Mutational analysis of an antibody Fv designed against RnfH

An arginine on a β-strand, flanked in sequence by an aspartate and a nearby glutamate, was the most distinctive residue of the site on the target, protein RnfH from Gammaproteobacteria. The site combined strands bearing both aliphatic and charged side chains with loops carrying tyrosines, a proline and a second arginine.

Target sequence: MSEIRVEVVYALPERQYLRNVTLAEGSSVEQAIVASGLLELRGDIDLQSNKVGIYSRPAKLADVLSDGDRVEIYRPLIADPKELRRQRAEKAKK

Starting Fv: VH: QVELVQSGAEVKKPGESLKISCKGSGYTFTYDDIGWVRQAPGKGLEWMGIIGPSIGKTRYSPSFQGQVTISADKSISTAYLQWSSLKASDTAMYYCARNLLGYPGGLFDYWGQGTLVTVSS VL: DIALTQPASVSGSPGQSITISCTGTSSDIEDLDYVSWYQQHPGKAPKLMIYEVSKRPSGVSNRFSGSKSGNTASLTISGLQAEDEADYYCSSLVTSLSTYVFGGGTKLTVL

Structure prediction before any mutation:
């Protein structure tokens, strides 16, 4: 048993994408997203800017997955440029 | 039209088991989480736990871990909340709510009508 | 202890503006970036009024607005009306548990 099964979700207000992916044990969040085919389907996904999570827990692309995990690709939380600048400044201090 | 319909009110005695239900319709049930919320008489809302119905993975608030079981049957678009042994302190209104995925954080946009559970000795 | 602190009650007169605060007391709440607000009338299920700090779902009056500053989120109701009399709850993600917490609730009285 050297495989895991995970879900990869990208949701928009009017449309949701859910893909089931089989991966090698020890695979990362990024590997799941790539294997899902969503990057080819959706030109608006940019892994350098879209936040990701596992079951609503914030995650990094390198995080290792477990069997039954759900990888979530989030749209940007805030479209307001002023608020985005504020959040980037907060993260730069950390 | 999204709708969550809960099972009817229950009157039980301490020590009895109970399983209440929440049936979703008007959306793809496996695409969103279902959360359970308790509200004791005259008290505030308390978060109990969440289930992702596709794989059935659950996450519980610490106060409810080991106290209740949350489950789902995706073939009939239904989530469940169950007790193996009810206590009088379990007397409360119980709501289910849909957590819309793709918006991180809590976004419970549709709620069931509630199930009143009364546990009296 | 993970908590969201709200005042127990607030009051206002018709036509006034009021603000309900929600203060986080744990780093697990992520500086309230994921705050939602719920309205509950007696005997009814809660209704989502605000999500993602400041966004309104379809069908919610623009008299309701949300904001945050530091560890405090705020719900503001302008042009207060009698039907606004209800309990209001904030809610936030608890990152470490992948679950949520509600504030203690605020009873709004319209005088």
């Amino acid at each position: 048993m050297s495989e895991i099964r995970v879900e990869v979700v990208y949701a928009l207000p009017e449309r949701q994408y859910l893909r089931n992916v089989t991966l090698a044990e020890g695979s990362s969040v990024e590997q799941a997203i790539v294997a899902s085919g969503l990057l080819e389907l959706r030109g608006d996904i940019d892994l350098q800017s879209n936040k990701v999570g596992i079951y609503s827990r914030p995650a990094k692309l390198a995080d290792v997955l477990s069997d039954g995990d759900r990888v979530e690709i989030y749209r940007p939380l805030i479209a307001d440029p002023k608020e985005l600048r504020r959040q980037r400044a907060e993260k730069a201090k950390k | 039209q999204v709708e969550l319909v809960q099972s009817g009110a229950e009157v039980k005695k301490p020590g009895e088991s109970l399983k209440i239900s929440c049936k979703g319709s008007g959306y793809t049930f496996t695409y969103d989480d279902i959360g359970w919320v308790r509200q004791a008489p005259g008290k505030g809302l308390e978060w109990m736990g969440i289930i992702g119905p596709s794989i059935g993975k659950t996450r519980y608030s610490p106060s409810f871990q080991g106290q209740v079981t949350i489950s789902a049957d995706k073939s009939i678009s239904t989530a469940y909340l169950q007790w193996s042994s009810l206590k009088a302190s379990d007397t409360a209104m119980y709501y289910c709510a849909r957590n819309l995925l793709g918006y991180p954080g809590g976004l419970f946009d549709y709620w069931g009508q509630g199930t009143l559970v009364t546990v009296s000795s | 202890d993970i908590a969201l602190t709200q005042p127990a009650s607030v009051s206002g007169s018709p036509g006034q503006s009021i603000t309900i605060s929600c203060t986080g007391t744990s780093s697990d709440i992520e500086d309230l970036d994921y705050v939602s607000w719920y309205q509950q009338h007696p005997g009814k299920a809660p209704k989502l009024m605000i999500y993602e700090v400041s966004k309104r779902p379809s069908g919610v009056s623009n008299r309701f607005s949300g904001s945050k500053s530091g560890n405090t989120a705020s719900l503001t109701i302008s042009g207060l009306q009698a039907e606004d009399e209800a309990d209001y709850y904030c809610s936030s993600l608890v990152t470490s548990l992948s679950t949520y917490v509600f504030g203690g609730g605020t009873k709004l009285t319209v005088l």

None of these binders was made or assayed, and all structures and binding effects were predictions. Binder residues carry the prefix H: (heavy chain) or L: (light chain), and target residues carry none. Numbering is sequential along each chain. Each variant was built from, and compared with, the best design up to that point, called the baseline.

(1) H:Arg59 to Tyr changed a CDR-H2 residue that rested on Tyr55, close to the like charge of Arg70. The modelled interaction was about as strong as before, and the baseline was kept. The tyrosine contacted Tyr55 and Arg57, but H:Tyr31 lost its contact with Leu18 and H:Asp32 its hydrogen bond to Gln16. These losses may have offset any relief of charge repulsion.

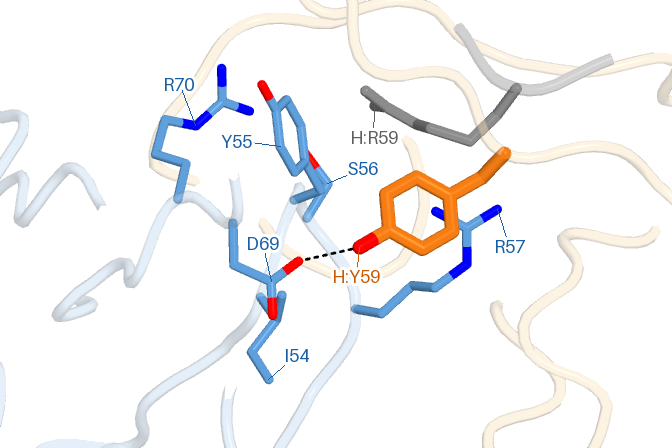
H:Arg59 to Tyr near Tyr55, Arg57 and Arg70, with the old side chain gray, the new one orange and target residues blue. Only one of the repeated predictions is pictured each time, with dashes for its possible hydrogen bonds; some don't hold up in repeat predictions, and the text doesn't count them.

(2) H:Leu101 to Glu put a negative charge in CDR-H3, where the leucine lay against Arg70. The result was a predicted loss, and the leucine stayed. The variant could not be placed reliably on the target. Although a glutamate can pair with arginine, this one removed a nonpolar contact and may have been repelled by the neighbouring Glu72.

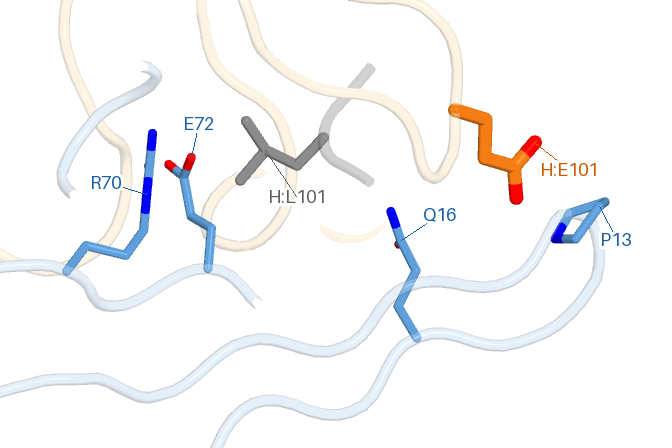
H:Leu101 to Glu, superimposed on the baseline pose, with Gln16, Arg70 and Glu72.

(3) L:Asp33 to Glu lengthened a CDR-L1 side chain that had no persistent contact with the target. Predicted binding was essentially unchanged, and the mutation was not retained. The glutamate found no stable partner either, which probably explained the neutral result.

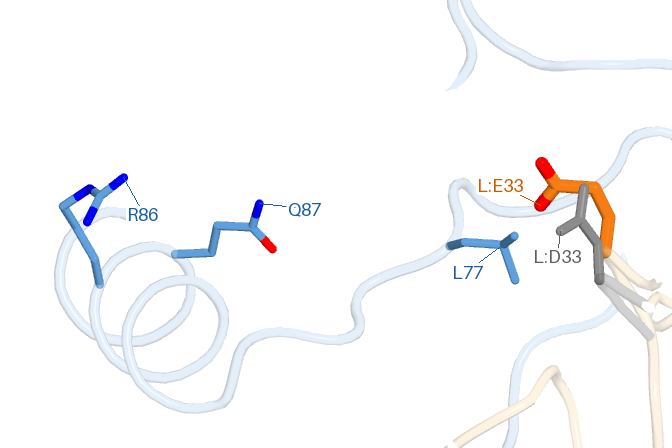
L:Asp33 to Glu, shown with Leu77, Arg86 and Gln87.

(4) L:Ser98 to Asp replaced a CDR-L3 serine that touched Arg57 and hydrogen-bonded to it. The modelled interaction got stronger, and this variant became the baseline. The aspartate formed a salt bridge with Arg57, suggesting that a carboxylate suited the positive guanidinium group better than a neutral hydroxyl did. In addition, L:Leu93 met Arg57, H:Gly105 formed a hydrogen bond with Ser56 through both backbones, and L:Tyr34 exchanged its contact with Leu77 for one with Pro58.

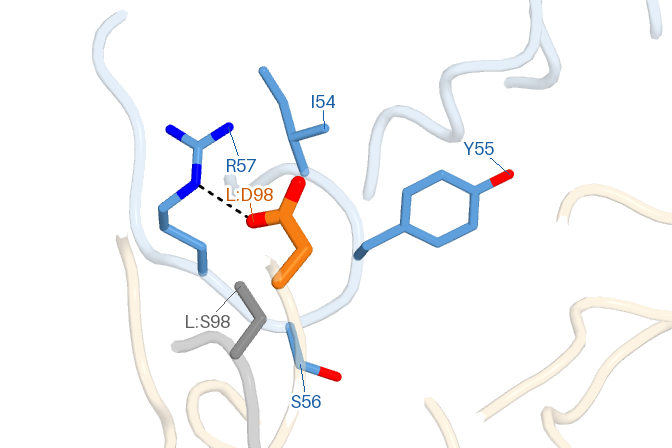
L:Ser98 to Asp beside Tyr55, Ser56 and Arg57.

(5) H:Gly102 to Leu added a side chain where CDR-H3 only grazed Ala11, Tyr74 and Arg75. It was predicted to destabilize the complex severely and was discarded. No dependable binding mode emerged. There may have been no room for leucine, or the loop may have needed a backbone conformation accessible mainly to glycine.

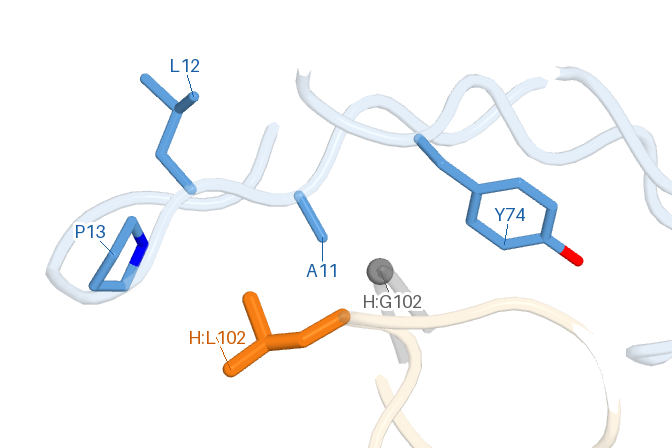
H:Gly102 to Leu with Ala11, Pro13 and Tyr74.

(6) H:Leu101 to Asp was combined with L:Asp98 to Ser. In this baseline the leucine contacted Val9 and Arg70, and the aspartate paired with Arg57. A large predicted loss followed, and neither mutation was kept. The binder's placement was uncertain. Both changes plausibly contributed, since one reversed variant 4 and the other resembled variant 2, but their shares could not be separated.

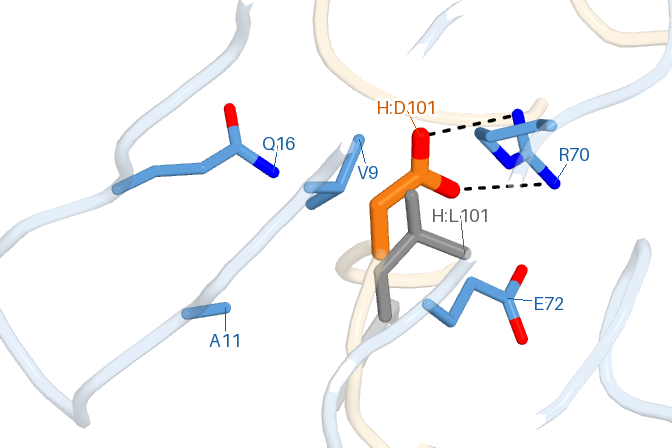
H:Leu101 to Asp among Val9, Ala11, Arg70 and Glu72.

(7) H:Lys57 to Tyr altered a CDR-H2 residue that lay along Tyr55 and Gly68 and formed a salt bridge with Asp69. The modelled interaction got much weaker, so the lysine remained. The new contacts could not be assigned with confidence. Lysine probably suited this position by offering both a flexible hydrocarbon stem and a positive tip, whereas tyrosine had no charge for Asp69.

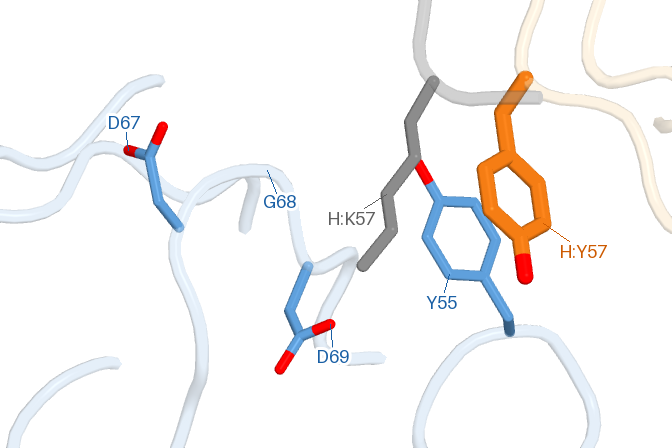
H:Lys57 to Tyr next to Tyr55, Gly68 and Asp69.

(8) H:Gly106 to Asn changed a CDR-H3 residue in marginal contact with Ser56. The mutation was predicted to destabilize the complex and was dropped. The asparagine made no lasting target contact, although new backbone-mediated hydrogen bonds linked H:Lys57 to Tyr55 and L:Tyr100 to Ser56. The contacts did not explain the loss; a cost to loop conformation was one possibility.

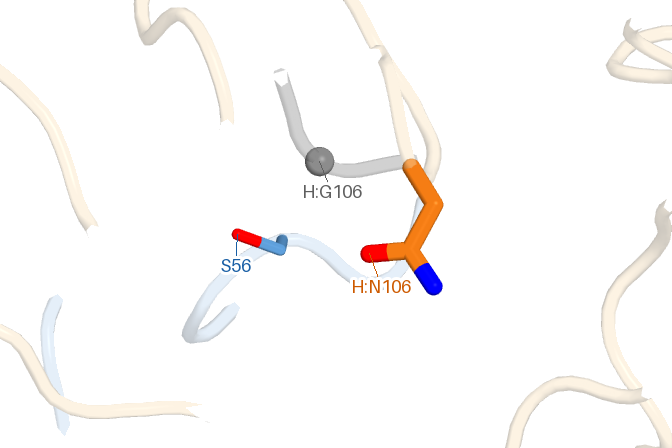
H:Gly106 to Asn, shown with Ser56.

(9) H:Gly102 to Met and H:Gly105 to Leu were made together. The first glycine brushed Ala11, Tyr74 and Arg75, and the second shared a main-chain hydrogen bond with Ser56. The pair gave a predicted loss, leaving the baseline in place. No reliable pose was obtained. Together with variants 5 and 8, this suggested that CDR-H3 depended on the small size or flexibility of its glycines, although H:Gly105 was never changed alone.

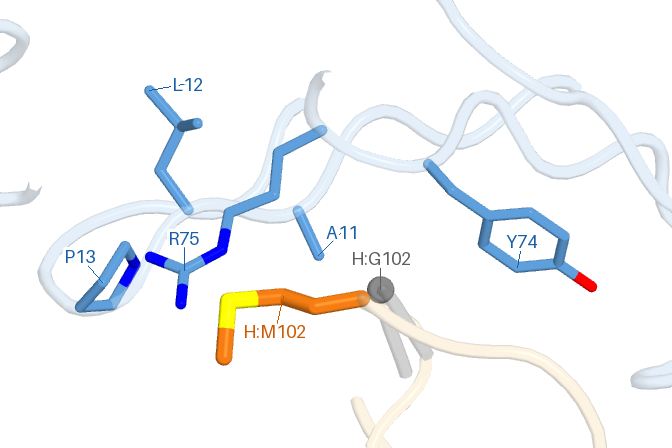
H:Gly102 to Met with Ala11, Tyr74 and Arg75.

(10) H:Ser54 to Gly was paired with H:Ile55 to Leu in CDR-H2. The serine hydrogen-bonded to Glu7, and the isoleucine sat against Glu7 and Gly68. The predicted gain was large, and both mutations entered the baseline. H:Gly54 scarcely reached Glu7, while H:Leu55 kept the isoleucine's contacts and added Val6. H:Tyr31 gained a backbone hydrogen bond to Arg70, and H:Tyr103 stopped packing against Arg75. Leucine may have fitted the strand better, with glycine letting the loop adjust, but this variant alone could not apportion the credit.

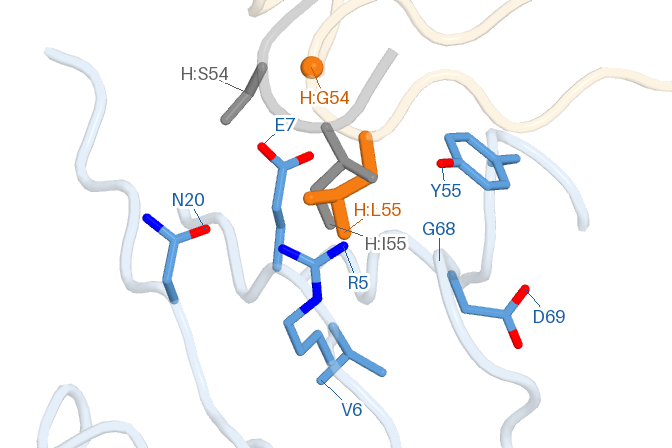
H:Ser54 to Gly and H:Ile55 to Leu beside Val6, Glu7 and Gly68.

(11) H:Asp33 to Gln accompanied L:Leu93 to Trp. The CDR-H1 aspartate formed a salt bridge with Arg70, and the CDR-L3 leucine touched Arg57. Together they made the modelled interaction much weaker, and both were discarded. In a shifted pose, the glutamine hydrogen-bonded to Ser56 and the tryptophan lay against Arg57 and Pro58. H:Arg59 left Tyr55 and approached the like charge of Arg57, H:Leu101 lost Arg70, and L:Thr95 lost Arg57. The missing salt bridge, the bulky indole or both could have displaced the binder.

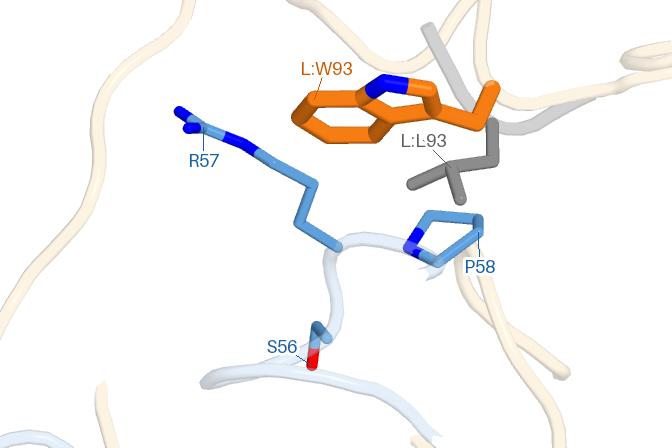
L:Leu93 to Trp with Arg57 and Pro58, the baseline binder superimposed on the variant's pose.

(12) H:Pro104 to Leu replaced a CDR-H3 proline that rested on Tyr74. This mutation was predicted to stabilize the complex and was carried forward. The leucine retained Tyr74 and also reached Lys51 and Pro58. Its greater reach probably covered more of the nonpolar surface offered by the two rings and the lysine stem.

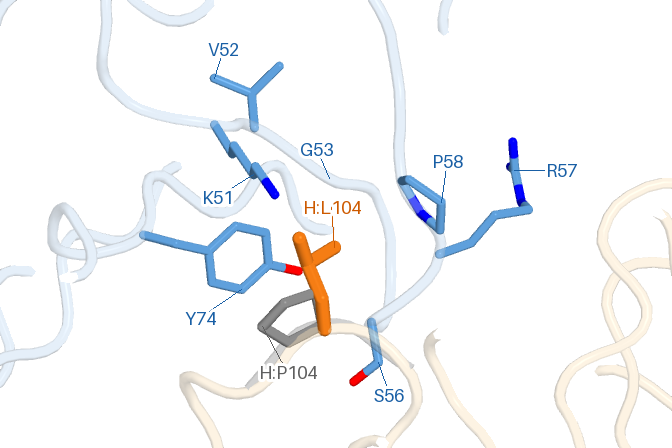
H:Pro104 to Leu among Lys51, Pro58 and Tyr74.

(13) H:Leu55 to Lys introduced a positive charge where the leucine contacted Val6, Glu7 and Gly68. The outcome was a large predicted loss, and the baseline stood. The pose moved, and the lysine touched only Glu7, without a salt bridge. H:Tyr31 lost Leu18 and traded its backbone hydrogen bond to Arg70 for one to Gln16. H:Lys57 lost Gly68, H:Arg59 neared Arg57, and H:Gly102 gained a main-chain hydrogen bond with Arg75. Despite the adjacent acid, this position appeared to favor nonpolar packing.

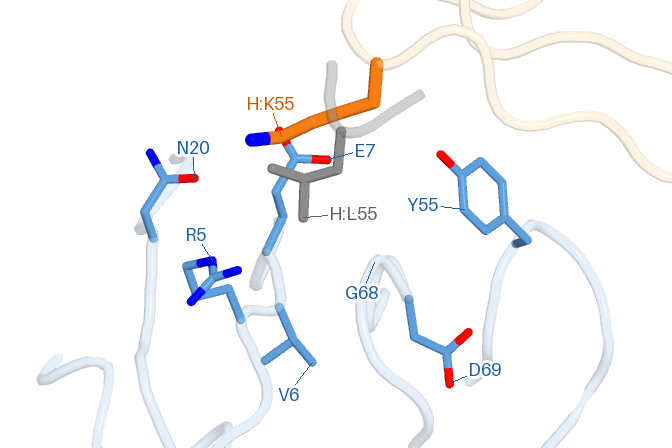
H:Leu55 to Lys near Val6, Glu7 and Gly68.

(14) H:Leu55 to Ile restored the starting residue at the same contact with Val6, Glu7 and Gly68, leaving H:Gly54 in place. The modelled interaction became far weaker, so leucine was retained. Isoleucine touched Val6 and Glu7 but not Gly68. H:Tyr31 lost its backbone hydrogen bond to Arg70, H:Leu101 lost Ala11, and H:Arg59 came close to Arg70. This reversion showed that the leucine mattered, at least beside H:Gly54. Because the two side chains are isomers, the likely cause was shape, with isoleucine branching closer to the backbone.

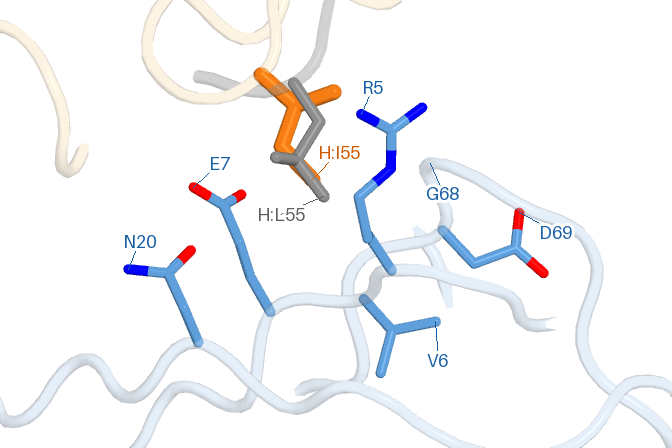
H:Leu55 to Ile with Val6, Glu7 and Gly68.

(15) H:Leu101 to Glu was combined with L:Asp98 to Lys. The leucine by then contacted Val9, Ala11, Arg70 and Glu72, and the aspartate still paired with Arg57. The combination was predicted to destabilize the complex greatly and was not adopted. Its binding geometry remained unresolved. Each mutation could have brought like charges together, glutamate near Glu72 and lysine near Arg57.

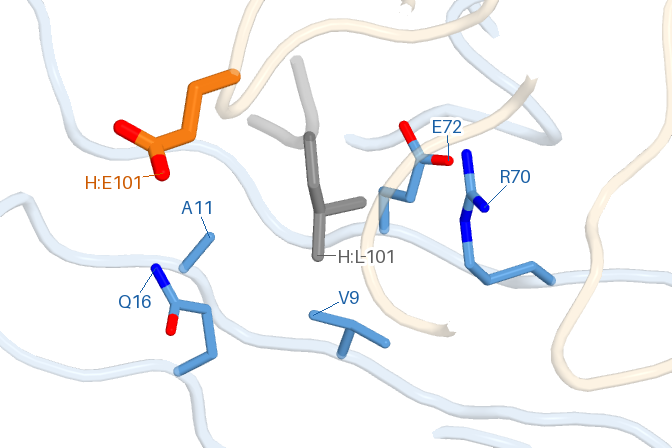
H:Leu101 to Glu, superimposed on the baseline pose, with Val9, Ala11, Arg70 and Glu72.

(16) H:Leu101 to Asp was made with L:Ser96 to Glu. The leucine covered Val9, Ala11, Arg70 and Glu72, whereas the serine had no consistent target partner. The predicted loss was large, and the baseline was unchanged. The binder shifted, with H:Asp101 hydrogen-bonded to Gln16 but close to the negative Glu72, and H:Tyr31 lost its backbone hydrogen bond to Arg70. L:Glu96 remained unengaged. The aspartate was the likelier cause, in keeping with every other acidic variant at H:Leu101, though it was not isolated.

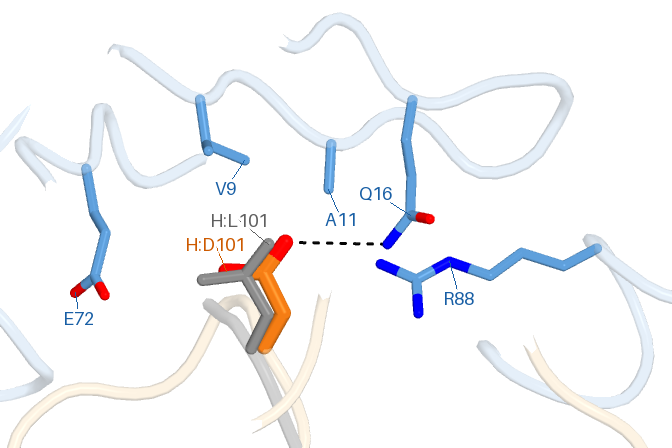
H:Leu101 to Asp with Val9, Gln16 and Glu72, the baseline binder superimposed on the variant's pose.

(17) H:Asp33 to Tyr put an aromatic ring in place of the salt-bridge partner of Arg70. The modelled interaction got much weaker, and the aspartate was kept. The tyrosine contacted Tyr55, Arg70 and Glu72 and hydrogen-bonded to Glu72, while backbone hydrogen bonds appeared from H:Thr30 to Arg70 and from H:Lys57 to Tyr55. However, H:Leu101 exchanged Arg70 and Glu72 for Gln16, and H:Asn99 lost its hydrogen bond to Ser56. The added contacts apparently could not repay the lost charge pair and disturbed packing, consistent with variant 11.

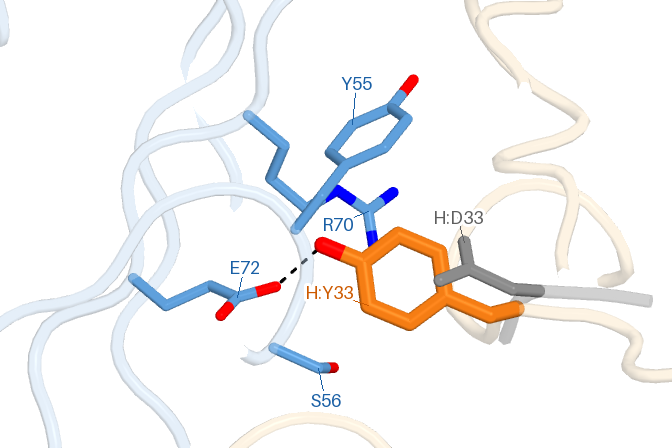
H:Asp33 to Tyr among Tyr55, Ser56, Arg70 and Glu72.

The best design overall was variant 12, which carried H:Ser54 to Gly, H:Ile55 to Leu, H:Pro104 to Leu and L:Ser98 to Asp. It showed a large predicted gain over the starting Fv, and its interface was modelled with confidence.

Final Fv: VH: QVELVQSGAEVKKPGESLKISCKGSGYTFTYDDIGWVRQAPGKGLEWMGIIGPGLGKTRYSPSFQGQVTISADKSISTAYLQWSSLKASDTAMYYCARNLLGYLGGLFDYWGQGTLVTVSS VL: DIALTQPASVSGSPGQSITISCTGTSSDIEDLDYVSWYQQHPGKAPKLMIYEVSKRPSGVSNRFSGSKSGNTASLTISGLQAEDEADYYCSSLVTSLDTYVFGGGTKLTVL

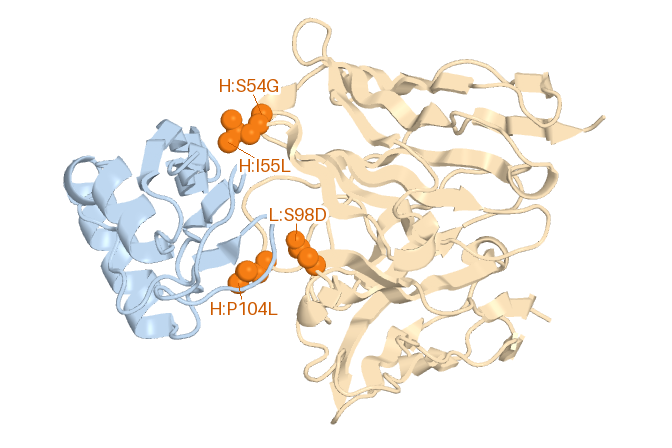
The whole final complex, with the target pale blue, the binder pale orange and side chains that differ from the start shown as orange spheres.

The predictions favored a binder that met this site's charges with opposite ones: H:Asp33 for Arg70, L:Asp98 for Arg57 and H:Lys57 for Asp69. Alongside these they favored leucines, with H:Leu55 on Val6, Glu7 and Gly68, H:Leu101 on Val9, Ala11, Arg70 and Glu72, and H:Leu104 on Lys51, Pro58 and Tyr74. Supporting contacts came from H:Tyr31 at Gln16, Leu18 and Arg70, from hydrogen bonds of H:Asn99 and H:Gly105 to Ser56, and from light-chain packing around Arg57 and Pro58. Tyrosine at H:Arg59 and glutamate at L:Asp33 were tolerated without benefit. The predictions disfavored variants that removed a salt bridge, enlarged the CDR-H3 glycines, put an acid at H:Leu101, or put lysine or isoleucine at H:Leu55. At those two leucine positions, a well-fitting nonpolar side chain was preferred to the charged ones tried, even with an opposite charge nearby on the target.